Side-chain replacements in a nanobody against a clostridial helix-turn-helix protein

The target is a helix-turn-helix domain-containing protein from Clostridia.

Target sequence: MARKDECREFKSMDDLPLMLTPYDLRDFLGKGQRQTYELINRDDFPKVKDGPHIKIPKWLLIEYINDKVRKGEPL

Starting nanobody, numbered sequentially along the chain: QVQLQESGGGLVQAGGSLRLSCAASGSTSSIVIMGWYRQAPGKQRELVAHSNDVGYIDYADSVKGRFTISRDNAKNTVYLQMNSLKPEDTAVYYCNAIARVSLGNYEPYWGQGTQVTVSS

All structures and binding outcomes here are computed predictions, and none comes from an experiment.

What does G104N, in the binder's CDR3, do to the starting template? The mutant comes out behind in the prediction. G104 forms a backbone-to-backbone hydrogen bond with target K47, a strand residue, whereas the asparagine version cannot be placed reliably on the target.

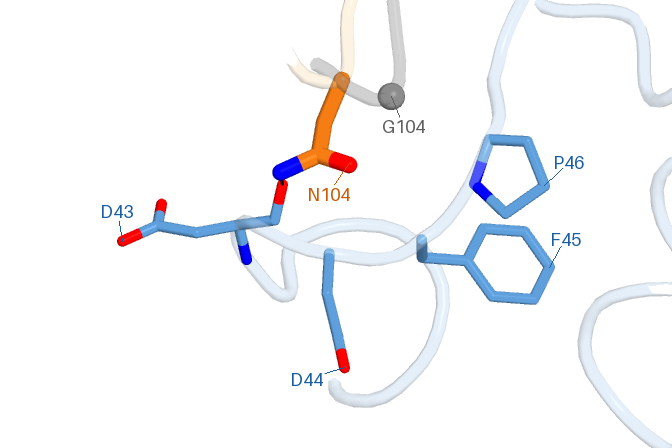
G104N, with the old residue in gray, the new one in orange and target D43, D44, F45 and P46 in blue. In every panel, a dashed line is a polar contact in that particular model; the text counts only contacts that most of the models share.

How does a hydrophobic replacement at that site, G104L, fare? The calculation disfavors it too. Leucine leaves the binding geometry uncertain, so the backbone bond to target K47 cannot be confirmed.

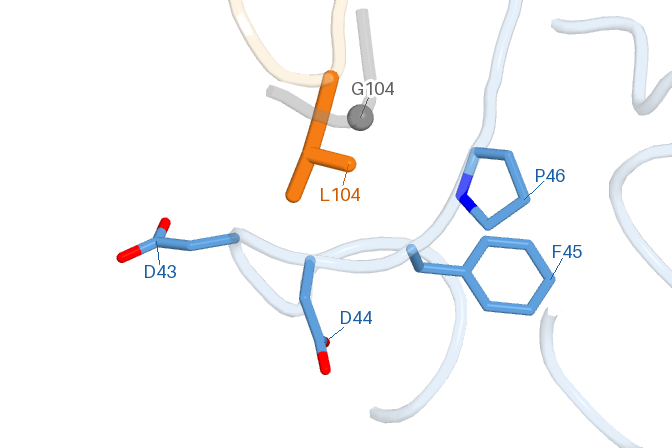
G104L beside target D43, D44, F45 and P46.

And a negative charge, G104D? This also falls behind the template in the prediction, with no dependable model of the complex. Since polar, hydrophobic and acidic side chains all lose, the bond to target K47 may rely on glycine's small size or backbone freedom.

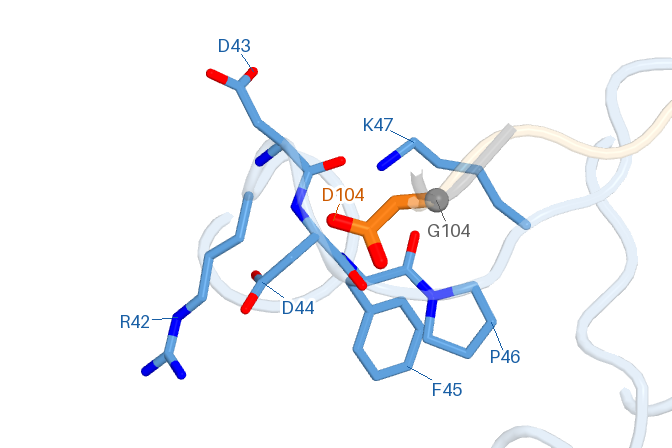
G104D laid onto the template's pose, with target residues R42 through K47.

What follows from D58T in CDR2? The replacement is disfavored by the calculation. Binder D58 only grazes target L18, and the threonine mutant has no clear placement. So light a contact does not explain the loss.

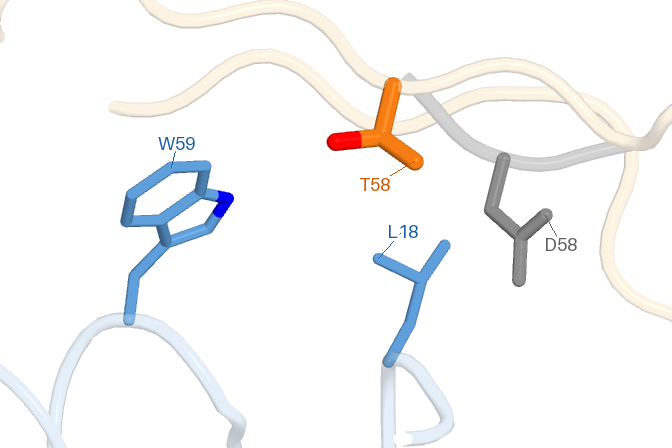
D58T with target L18 and W59.

Does exchanging isomers in CDR3, L103I, matter? It does: the prediction puts the mutant behind. Binder L103 rests against target D44, while isoleucine yields no trustworthy arrangement. Branching closer to the backbone may suit this loop less well.

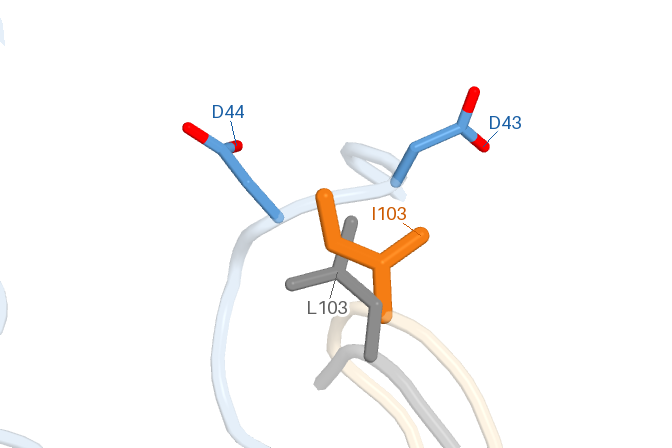
L103I with target D43 and D44.

What happens with Y106M, also in CDR3? It comes out ahead in the prediction and becomes the template. The tyrosine lies against target P46, K47, V48 and L60, with backbone hydrogen bonds to K47 and K49. Methionine keeps all of these and also reaches target P57. Nearby, binder L103 gains contact with target D43, and binder G104 forms a backbone bond to it. A flexible chain plausibly fits this largely nonpolar patch better than a rigid ring and lets the loop settle.

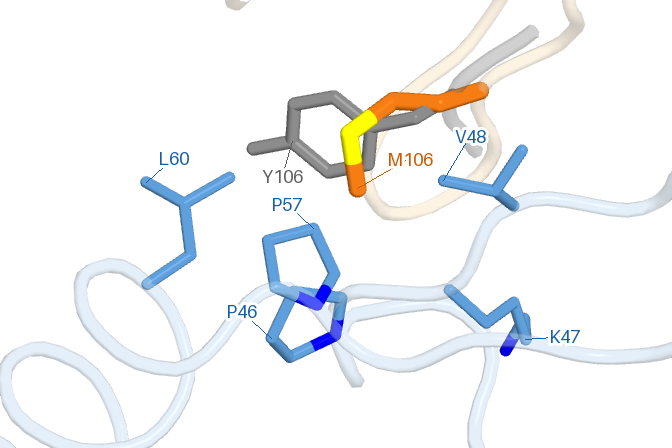
Y106M among target P46, K47, V48, P57 and L60.

How does H50Y in CDR2 compare with this template? The calculation disfavors it. The histidine contacts target L18, and tyrosine extends to M19 as well. Binder L47 now meets target L18, but binder Y56 loses it. The larger ring may displace a neighbor, so added contacts need not improve predicted binding.

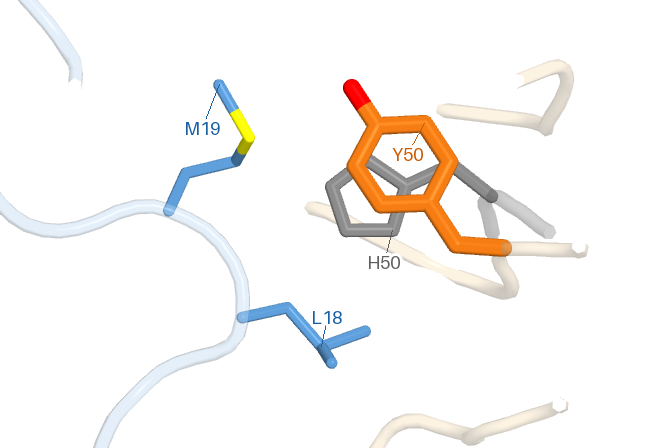
H50Y with target L18 and M19.

What is the effect of V32W in CDR1? The mutant lands far behind in the prediction. The valine just brushes target W59, and with tryptophan the complex has no reliable structure. There may be too little room for an indole ring.

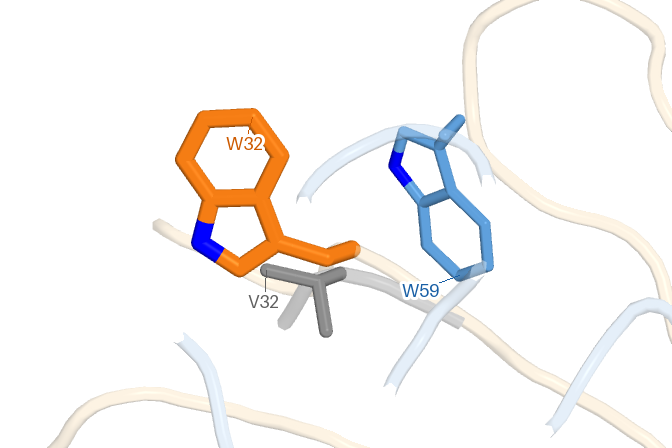
V32W laid onto the template's pose, next to target W59.

With M106 in place, how does G104R fare? It is strongly disfavored by the calculation. In this template the glycine's backbone bonds to target D43 and K47, while the arginine mutant cannot be positioned with confidence. A positive charge thus joins the other chemistries in suggesting that a side chain itself is the trouble here.

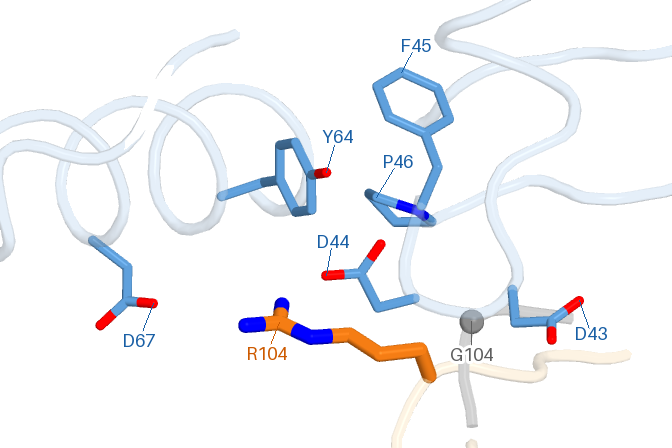
G104R with target D43 through P46, Y64 and D67.

What about N52F+M106Y, which restores the CDR3 tyrosine? The pair trails the template in the prediction. In CDR2, phenylalanine contacts target W59 as asparagine does. Tyrosine gives up methionine's packing against target K47 and P57 and its backbone bond to K49. Elsewhere, contacts reshuffle: binder D58 gains a hydrogen bond to target W59, for example, while binder G104 loses its bond to target D43. The result fits the earlier preference for methionine, though the share of N52F is unknown.

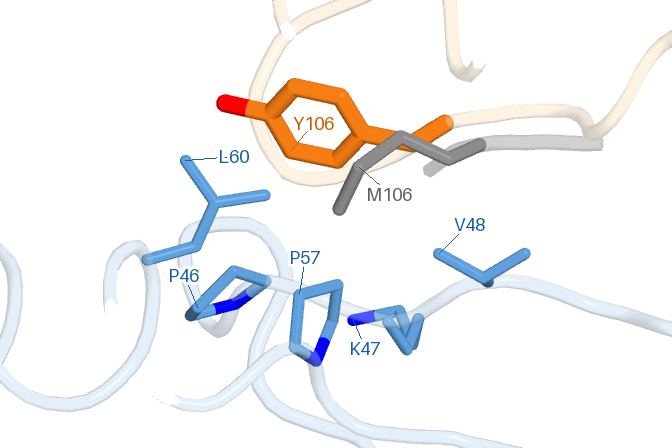
M106Y among target P46, K47, V48, P57 and L60.

How does trading a ring for an acid in CDR2, Y56E, turn out? The calculation favors it, and it is carried forward in the template. The tyrosine touches target L18 and W59, whereas glutamate keeps only L18, and binder M106 stops packing against target K47. These contacts do not account for the gain. A negative charge might suit the neighborhood of target K58, but no salt bridge is seen.

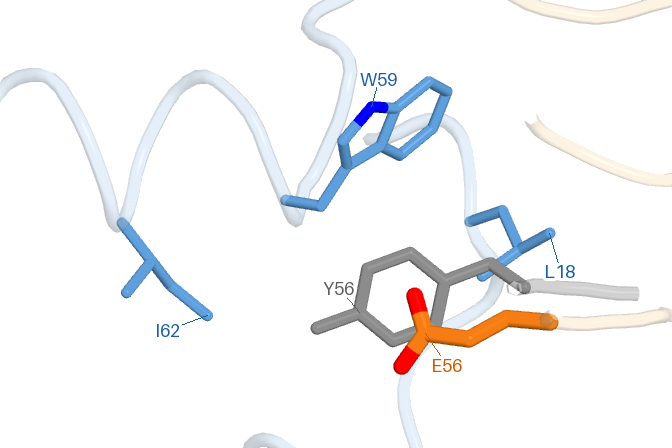
Y56E with target L18, W59 and I62.

What does M106W+E107Q do in CDR3? It puts the mutant far behind in the prediction. Binder M106 nestles among target P46, V48, P57 and L60, and binder E107 skims target V48 and K49. After the change, no credible binding geometry emerges. Tryptophan may overfill the methionine's site, but the lost charge could also matter.

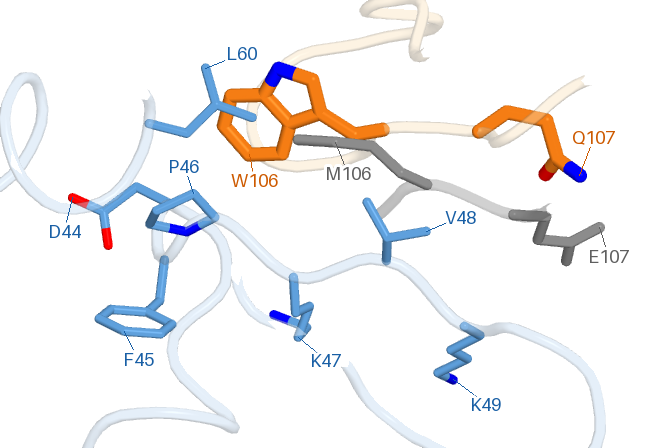
M106W+E107Q with target D44 through K49 and L60.

What comes of lengthening two CDR2 neighbors, D53E+V54I? The pair is favored by the calculation and joins the template. Binder D53 hydrogen-bonds to target W59, and glutamate keeps that bond while also lying against the tryptophan. Binder V54 has no lasting contact, whereas isoleucine lightly touches the same W59. The backbone bond from binder G104 to target D43 is lost. Fuller coverage of W59 may explain the gain, though neither replacement is tested alone.

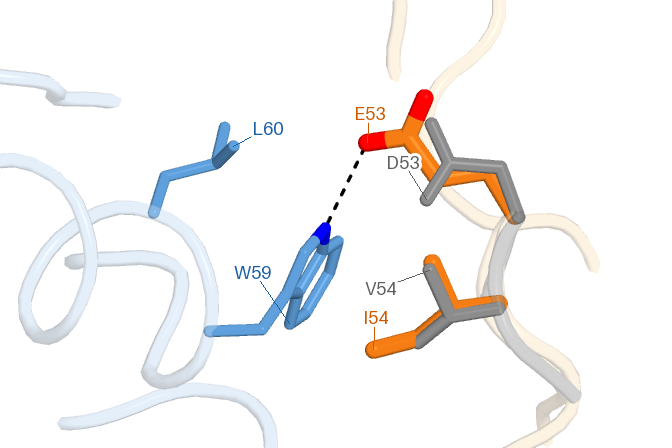
D53E+V54I with target W59 and L60.

Where does I33M+E56F stand? It comes out behind in the prediction. In CDR1, I33 spans target L18, M19 and W59, and methionine lets go of L18. Phenylalanine contacts target L18 as glutamate does, and binder G104 regains its bond to target D43. Either the reduced packing or the missing charge could be responsible.

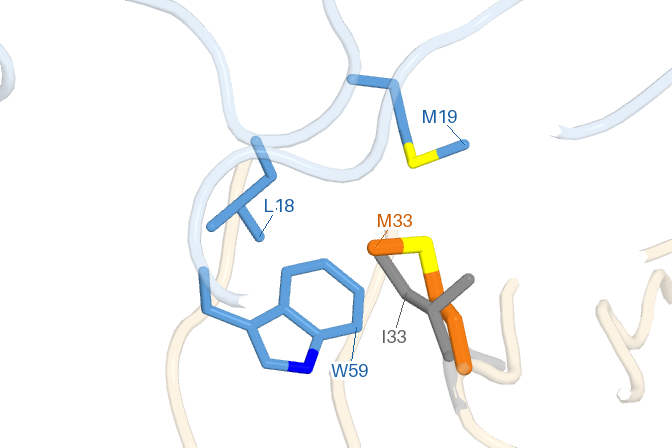
I33M with target L18, M19 and W59.

And an aromatic residue at that CDR1 position, I33Y? The calculation disfavors it by a wide margin. Tyrosine retains target L18 and M19 but loses W59. Although binder G104 again bonds to target D43, binder H50 leaves target M19, binder E56 leaves target L18, and binder E53 loses its hydrogen bond to target W59. The bulky ring seems to pry CDR2 away.

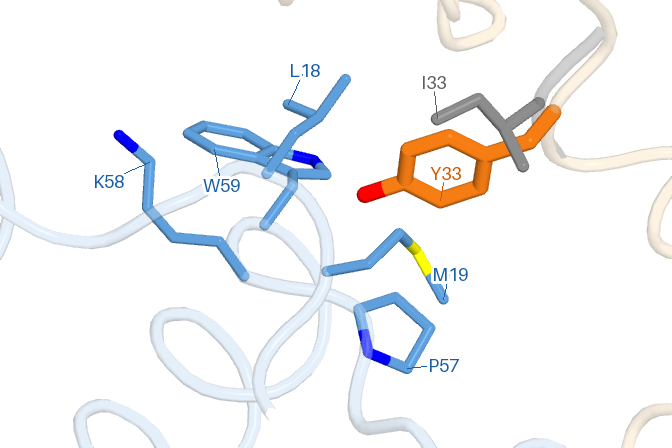
I33Y with target L18, M19, P57, K58 and W59.

How does E56V perform by itself? The prediction places it behind the template. Valine still touches target L18, and binder G104 recovers its bond to target D43. However, binder I33 and H50 both lose target M19, and binder D58 loses its hydrogen bond to the backbone of target L18. Glutamate may help keep these neighbors in position.

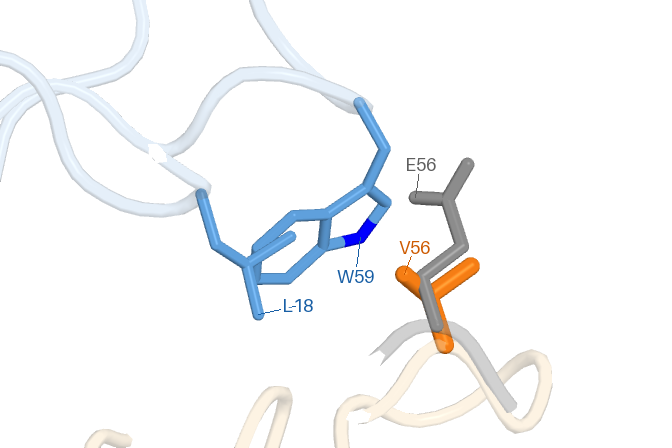
E56V with target L18 and W59.

What results from E53V+E56W? This mutant is heavily disfavored by the calculation. Tryptophan reaches beyond target L18 to K58, W59 and I62, and the bond between binder G104 and target D43 returns. Valine, however, forfeits both the hydrogen bond and the packing that binder E53 makes with target W59. That loss may outweigh the new contacts, but two negative charges also vanish, and the effects cannot be separated.

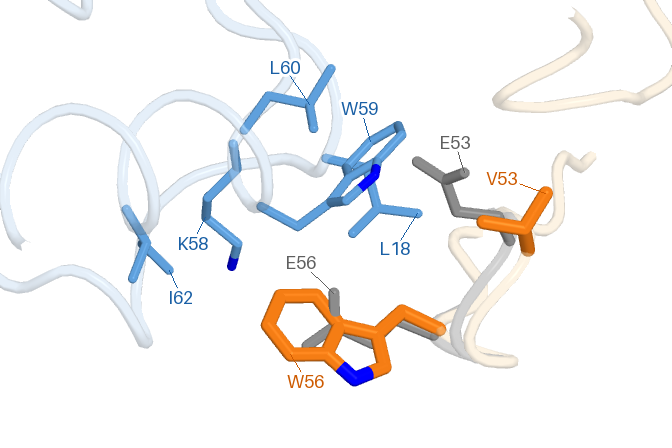
E53V+E56W with target L18, K58, W59, L60 and I62.

The best design overall carries D53E+V54I+Y56E+Y106M. It comes out far ahead of the starting nanobody in the prediction, and its interface is modelled with confidence.

Final sequence: QVQLQESGGGLVQAGGSLRLSCAASGSTSSIVIMGWYRQAPGKQRELVAHSNEIGEIDYADSVKGRFTISRDNAKNTVYLQMNSLKPEDTAVYYCNAIARVSLGNMEPYWGQGTQVTVSS

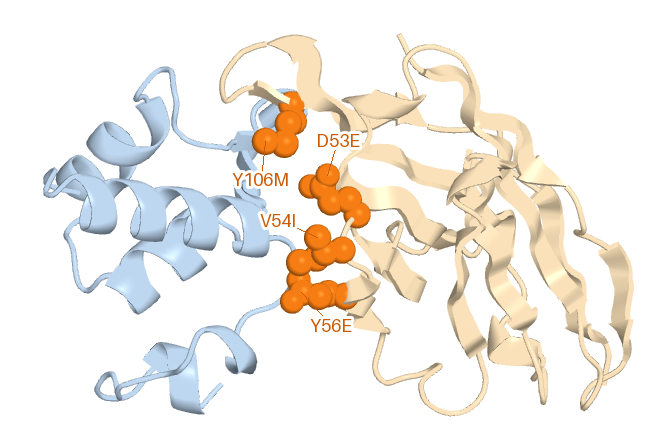
The whole final complex, with the target in pale blue, the binder in pale orange and the side chains that differ from the start as orange spheres.

Against this target, the predictions favor a binder that holds two patches. At one, CDR3 pairs with the target strand through backbone bonds from G104 and M106 to target K47, and from M106 to target K49. Glycine is preferred at 104, and flexible, nonpolar methionine at 106, where it meets target P46, V48, P57 and L60. Leucine is preferred to isoleucine at 103, against target D44, while binder I98 and P108, never varied, contact target V48 and D50.

At the other patch, formed by target L18, M19 and W59, the predictions favor a binder with compact isoleucine at 33, histidine at 50 and aspartate at 58. They also favor glutamate at 56 beside target L18 and, together with I54, glutamate at 53 to hydrogen-bond to target W59, which binder V32 and N52 also touch.

The predictions argue against adding a side chain at binder position 104, introducing large aromatics at 32, 33, 50 or 106, and giving up the CDR2 acids. Extra contacts alone are a poor guide: the bond from binder G104 to target D43 appears in several disfavored mutants and is absent from the best design.